Student: The target is a DUF6176 family protein from Vibrio, possibly just one domain: MEVAAGLIKLQTSHQETLAEWQQRMNESVEQVTASLKNEQVMVESWFKLEIESNSYLLWYMRAESLEKAVQAFQASTAEIDIFHMQSIVKMAEGSEQIFAQPLLDFSA

The starting minibinder is: GLVEFTKEELYKMVEDLEKFIEKNKEKLKEIDEDLYEKGLEIIEAAKEIIENNPDDEQEAVRMLTKAWFFFFFLLLLHQ

Computed backbone of the complex, before any changes:
């Protein structure tokens, strides 16, 4: 099992796209679950947080293999995966990438 | 595509990707010598569509979005 997490900085005017993304993903649980199974992703979580005057999406992923999960996601033609990708990129304040260094990974 | 992008938003995506690739040029070349040039080729193809083929703007969206995630994950896996 491998884990990753990071921050995606959001554009100031992200709120409408964020709401639409959250709604569509929640309405599409079966399609999302099928995508995660195809990627061998066990957990994927998304959070919004504020740091000073900026908004960020915090993402976390736990997968059998991060490299294989990424390859499967990149190869996907599933409509929900395309919608997810386009929504994230539309919201992102594009050129900054903040990745967490994994330190501890426990599960019950 | 399923998400609507304005022309202004498409040009912003192009600019953000260009800045990202230039900022990370040396790291991309260290990972694979062709990655930097392949990224530039995708961005230029998308720009051509945006500027000269407005009926194909969804193709530009798909290309830029896939490029964005490709580089995002590439840096994640090689951090």
């Amino acid at each position: 099992m491998e884990v990753a997490a990071g921050l995606i900085k959001l554009q100031t005017s992200h709120q409408e796209t964020l709401a639409e993304w959250q709604q569509r993903m929640n309405e599409s649980v079966e399609q999302v679950t099928a995508s995660l199974k195809n990627e061998q992703v066990m957990v994927e979580s998304w959070f919004k947080l504020e740091i000073e005057s900026n908004s960020y999406l915090l993402w976390y992923m736990r997968a059998e293999s991060l490299e294989k999960a990424v390859q499967a996601f990149q190869a996907s033609t599933a409509e929900i995966d395309i919608f997810h990708m386009q929504s994230i990129v539309k919201m992102a304040e594009g050129s900054e990438q903040i990745f967490a260094q994994p330190l501890l990974d426990f599960s019950a | 595509g399923l998400v609507e992008f304005t022309k202004e938003e498409l040009y912003k995506m192009v600019e953000d990707l260009e800045k990202f690739i230039e900022k990370n040029k040396e790291k991309l070349k260290e990972i694979d010598e062709d990655l930097y040039e392949k990224g530039l080729e995708i961005i230029e193809a998308a720009k051509e569509i945006i500027e000269n083929n407005p009926d194909d703007e969804q193709e530009a969206v798909r290309m830029l979005t896939k490029a964005w995630f490709f580089f995002f994950f590439l840096l994640l896996l090689h951090q």

How does it sit?

Tutor: Structures and binding effects here are all computed, not measured. The binder's third helix lays hydrophobic side chains across the target's helices and strands. Its opening loop lies against the target helix bearing Gln86 and Lys90, and its first helix meets the target loop around Gly94. This design is our initial reference.

Student: What happens with serine in place of the binder's Val3 and lysine in place of Phe72?

Tutor: They are predicted to weaken binding greatly. Val3 touches target Phe83, Gln86, Ser87 and Lys90, whereas serine only grazes Gln86. In the third helix, Phe72 meets target Ile8, Trp59, Gln97 and Phe99, but lysine keeps only Gln97. A charge probably suits that greasy patch poorly, though either substitution could contribute.

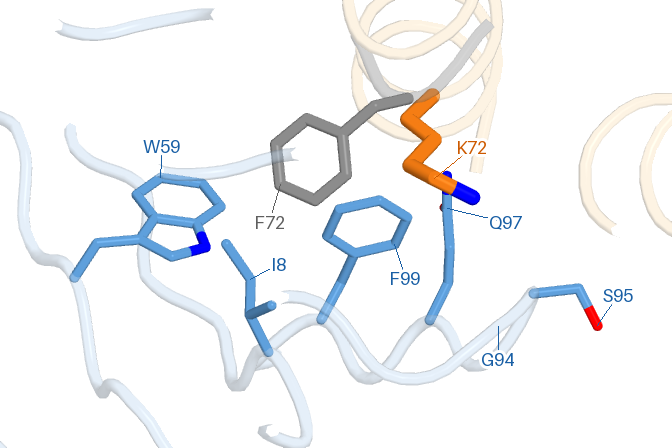
Lysine in place of Phe72 near target Ile8, Trp59, Gln97 and Phe99, with the old side chain gray, the new orange and the target blue. These views use one predicted model apiece and draw its polar contacts as dashes; the text counts only contacts that most of the models share.

Student: And leucine in place of Phe5, with alanine in place of Leu76?

Tutor: Again, a large predicted weakening. Loop position 5 keeps target Lys90 but loses Gln86. Alanine still touches target Trp59 and Phe99 but no longer reaches Ala4. Both smaller side chains likely leave space unfilled.

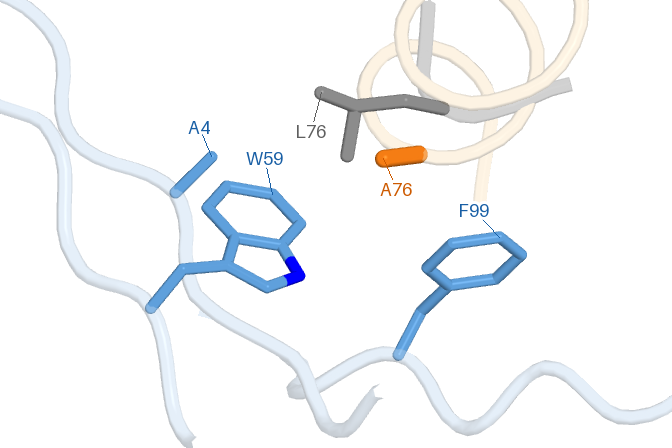
Alanine in place of Leu76, beside target Ala4, Trp59 and Phe99.

Student: Methionine in place of Leu2, and proline in place of Phe73?

Tutor: These are predicted to weaken binding. Position 2 makes little contact either way. The binder's Phe73 rests on the target's Val70 and Phe73, while proline keeps only Val70 and may also strain the third helix.

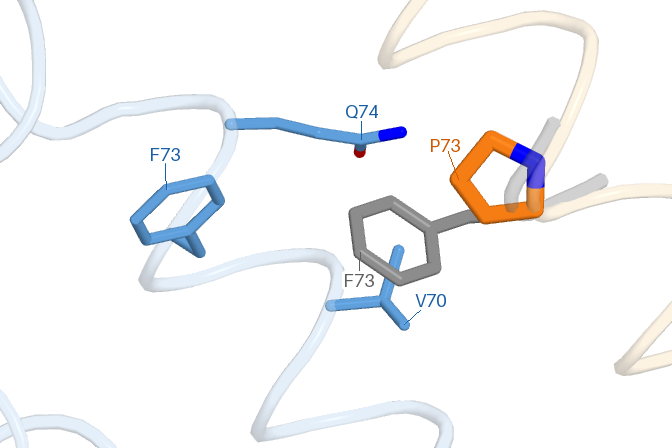
Proline in place of the binder's Phe73, near target Val70, Phe73 and Gln74.

Student: What about methionine in place of Val3 and asparagine in place of Phe20?

Tutor: Predicted binding hardly moves. Methionine keeps valine's partners and adds target Thr17 and Glu20. In the first helix, asparagine trades packing against target Gln97 for a hydrogen bond and touches Ser95. The binder's Glu9 loses its salt bridge to target Lys90, so gains and losses may cancel.

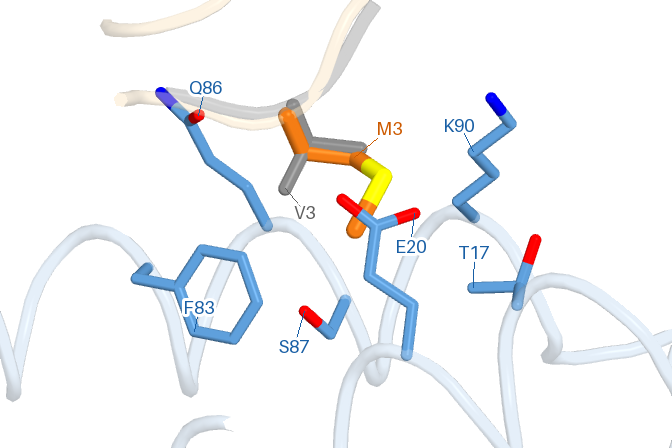
Methionine in place of Val3, among target Thr17, Glu20, Phe83, Gln86, Ser87 and Lys90.

Student: Glutamine in place of Lys19, and tyrosine in place of Phe69?

Tutor: No real change is predicted. Position 19 goes from no lasting contact to brushing target Ser95. Tyrosine preserves the ring's contacts with target Phe73, Met85, Ile88 and Val89, so its hydroxyl seems tolerated.

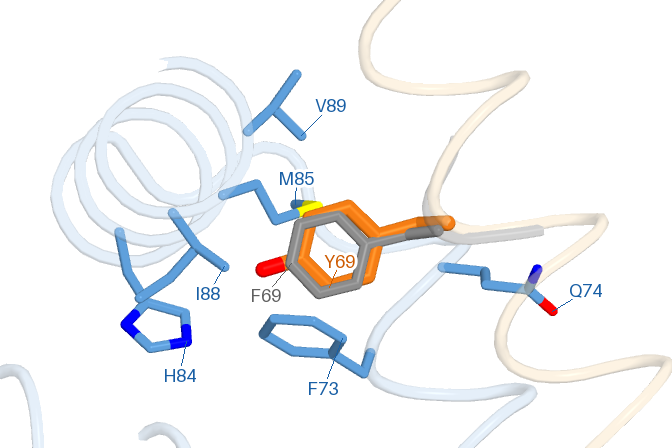
Tyrosine in place of Phe69, among target Phe73, Met85, Ile88 and Val89.

Student: How do glutamine in place of Asp16 and alanine in place of Arg62 fare?

Tutor: About level with the reference in predicted binding. Position 16 still touches target Gly94, but its hydrogen bond moves from that residue's backbone to Ala92's. Arg62 only skims target Gln86, so alanine gives up little.

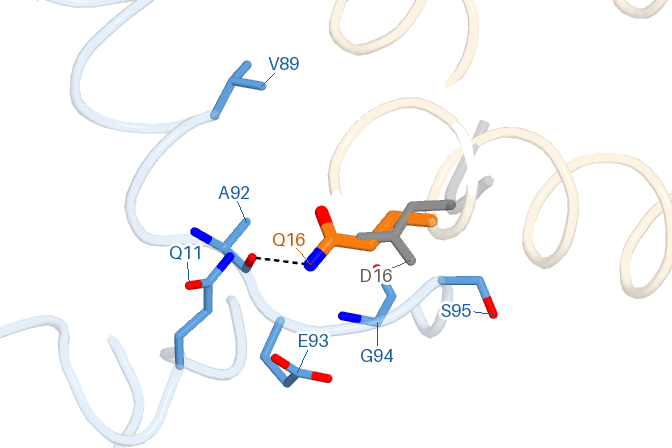
Glutamine in place of Asp16, near target Ala92 and Gly94.

Student: Serine in place of Phe70, with leucine in place of Gln79?

Tutor: Binding is predicted to stay much the same. Either residue at 70 scarcely meets target Gln74. Leucine at the binder's tail settles against target Phe99, without evident benefit.

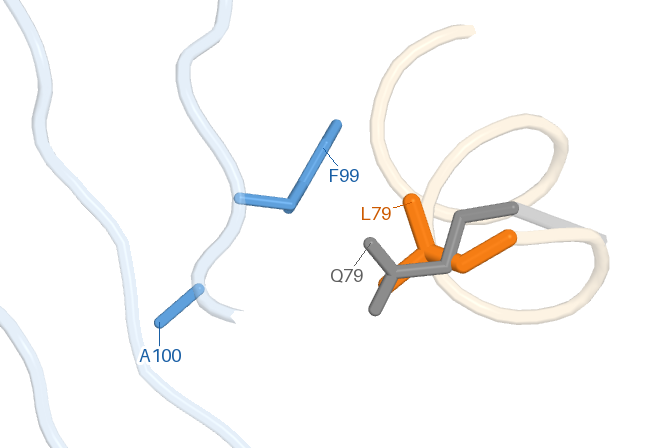
Leucine in place of Gln79, beside target Phe99 and Ala100.

Student: Isoleucine in place of Phe5, and leucine in place of Phe72?

Tutor: The pair is predicted to weaken binding. Isoleucine loses target Gln86 and nearly loses Lys90. Leucine keeps target Gln97 and Phe99 but lets go of Ile8 and Trp59. This design alone cannot say which loss matters.

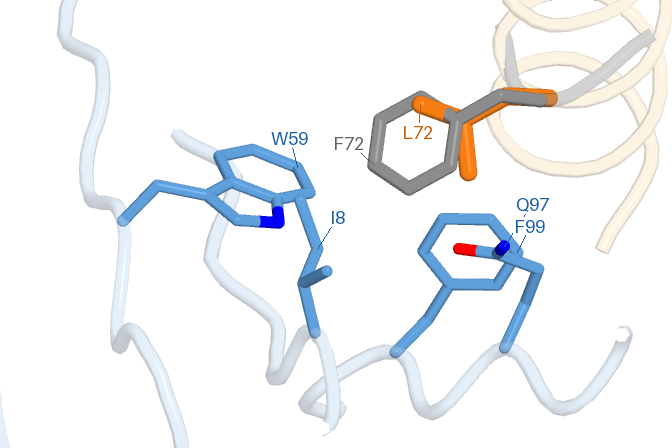
Leucine in place of Phe72, with target Ile8, Trp59, Gln97 and Phe99.

Student: Suppose leucine in place of Phe72 comes instead with glutamate in place of Arg62?

Tutor: Then predicted binding is essentially unchanged. Glutamate, like arginine, only grazes target Gln86. Leucine loses the same contacts as before, and in both designs the binder's Trp68 picks up target Ile8. This suggests leucine is tolerated, and that replacing Phe5 is the previous design's main cost.

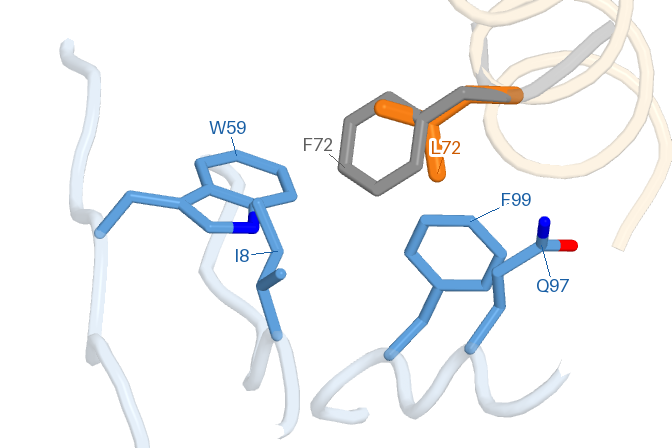
Leucine in place of Phe72, facing target Ile8, Trp59, Gln97 and Phe99.

Student: What of proline in place of Val3 and tyrosine in place of Asn24?

Tutor: They are predicted to strengthen binding, and this design becomes the reference. Proline keeps target Phe83, Gln86 and Ser87, losing Lys90 and the backbone hydrogen bond to Gln86; it may stiffen the loop. Asn24 has no stable partner, but tyrosine reaches from the first helix to lie against target Gln97 and hydrogen-bond to its backbone. Either could supply the gain.

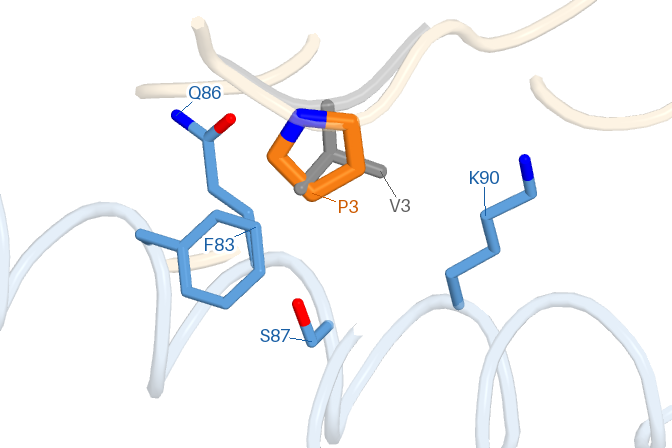
Proline in place of Val3, near target Phe83, Gln86, Ser87 and Lys90.

Student: From there, isoleucine in place of Leu2 and methionine in place of Leu76?

Tutor: Weaker binding is predicted. Leu2 now nestles against target Ile82 and Phe83, a fit isoleucine largely loses. Methionine retains target Ala4, Trp59 and Phe99, though its flexible chain may fit less snugly.

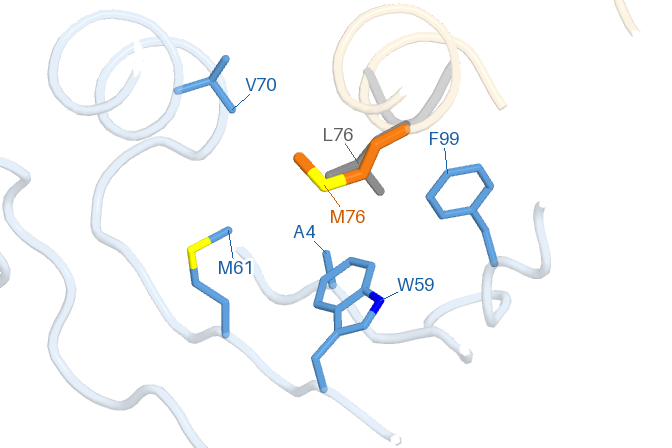
Methionine in place of Leu76, near target Ala4, Trp59 and Phe99.

Student: Serine in place of Glu4, and tryptophan in place of Leu77?

Tutor: These too are predicted to weaken binding, and the contacts do not explain why. Position 4 keeps its backbone hydrogen bond to target Lys90, and tryptophan meets the same target Leu66, Glu67 and Val70. The ring might simply be too bulky.

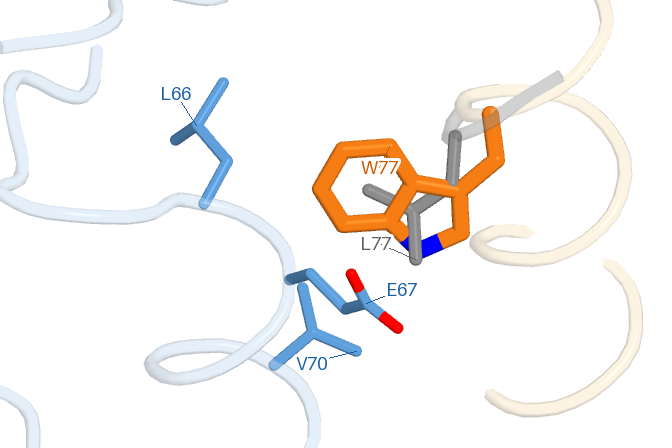
Tryptophan in place of Leu77, against target Leu66, Glu67 and Val70.

Student: Phenylalanine in place of Leu2, with tyrosine in place of Phe69?

Tutor: The prediction is little changed. Phenylalanine keeps target Ile82 and Phe83 and adds Glu79, while tyrosine again preserves the contacts at 69. Both sites appear to accept these rings.

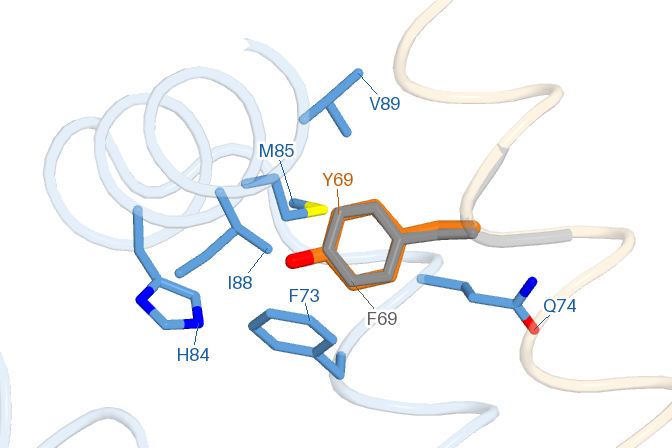
Tyrosine in place of Phe69, beside target Phe73, Met85, Ile88 and Val89.

Student: Isoleucine in place of Tyr24, and tyrosine in place of Phe72?

Tutor: Predicted binding holds steady. Isoleucine gives up the hydrogen bond and most contact with target Gln97. Tyr72 keeps target Ile8, Trp59 and Phe99 and gains a hydrogen bond to Trp59. These may offset each other, or neither may matter much.

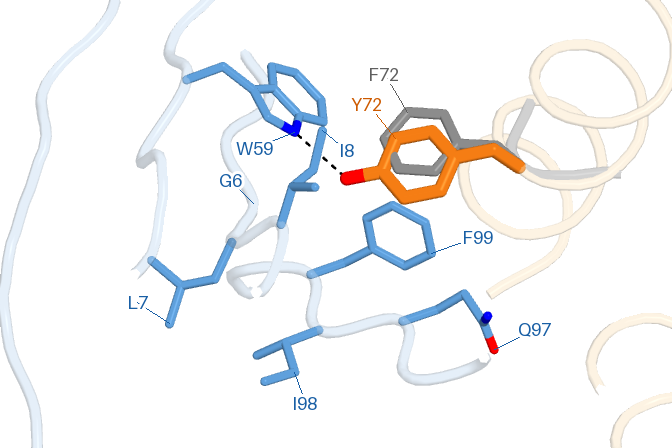
Tyrosine in place of Phe72, near target Ile8, Trp59 and Phe99.

Student: Asparagine in place of Asp16, and tyrosine in place of Arg62?

Tutor: This is predicted to strengthen binding, making it the new reference. Asp16 by now only brushes the target loop, whereas asparagine hydrogen-bonds to the backbone of Ala92 and Gly94. Its amide can donate to backbone carbonyls, which charged aspartate cannot. Tyrosine turns a marginal position into one resting on target Ile82. Both plausibly help, but their shares are unknown.

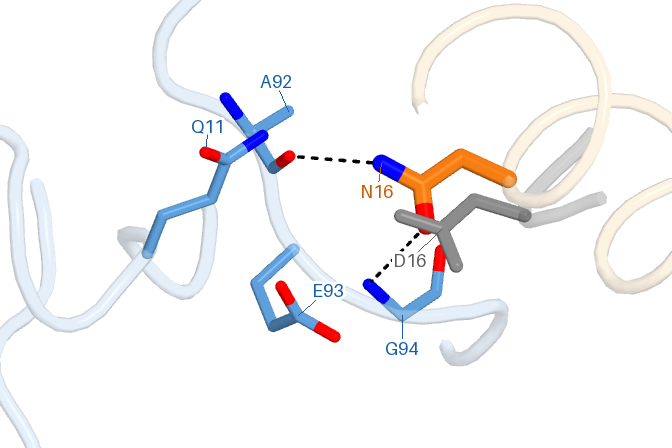
Asparagine in place of Asp16, beside target Gln11, Ala92, Glu93 and Gly94.

Student: Alanine in place of Glu4, and aspartate in place of Glu9?

Tutor: They make no appreciable predicted difference. Position 4 binds target Lys90 through its backbone, which alanine preserves, and either acid at 9 is only just within that lysine's reach.

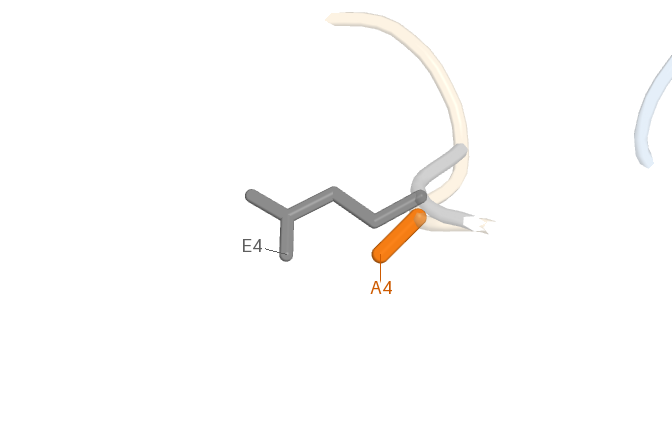
Alanine in place of Glu4, with no target residue close enough to draw.

Student: Threonine in place of Leu75, and alanine in place of Leu77?

Tutor: Binding is predicted to weaken sharply. Threonine still touches target Phe99, but alanine loses Leu66, Glu67 and Val70 altogether. That uncovered patch is the likelier cause, although threonine also favors helices less than leucine does.

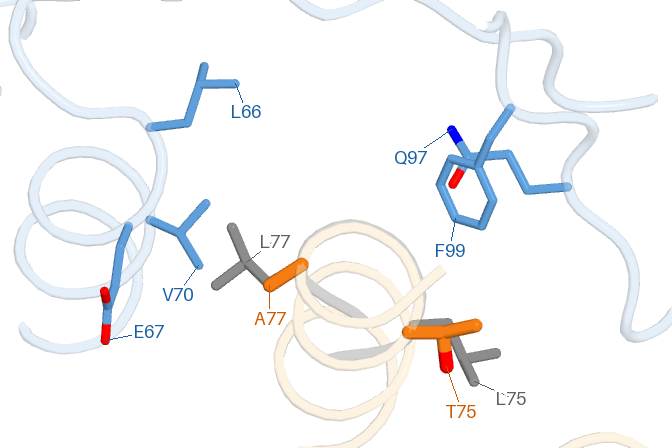
Alanine in place of Leu77 and threonine in place of Leu75, near target Leu66, Glu67, Val70 and Phe99.

Student: Which design is best overall?

Tutor: The reference carrying Pro3, Asn16, Tyr24 and Tyr62, predicted to bind far more strongly than the start: GLPEFTKEELYKMVENLEKFIEKYKEKLKEIDEDLYEKGLEIIEAAKEIIENNPDDEQEAVYMLTKAWFFFFFLLLLHQ

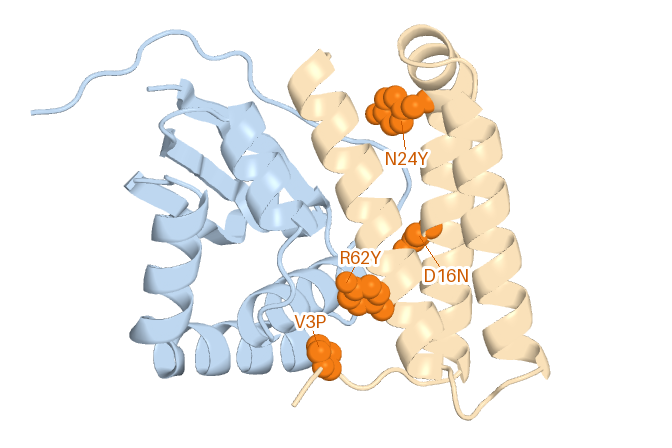
The whole final complex, target pale blue and binder pale orange, with side chains that differ from the start as orange spheres.

Student: So what does this target want?

Tutor: The predictions favor a hydrophobic face on the binder's third helix: aromatics at 69 and 73, an aromatic or leucine at 72, and leucines at 76 and 77. In the opening loop, they favor Phe5, leucine or phenylalanine at 2, and a nonpolar residue such as proline at 3. Around the edge, they favor Asn16 and Tyr24 bonding to the target's loop backbone, and Tyr62 against target Ile82.

Since substitutions come in pairs, individual blame is uncertain. Still, the predictions argue against lysine at 72, proline at 73, alanine or methionine at 76, alanine or tryptophan at 77, serine at 3, isoleucine at 2, and losing the ring at 5.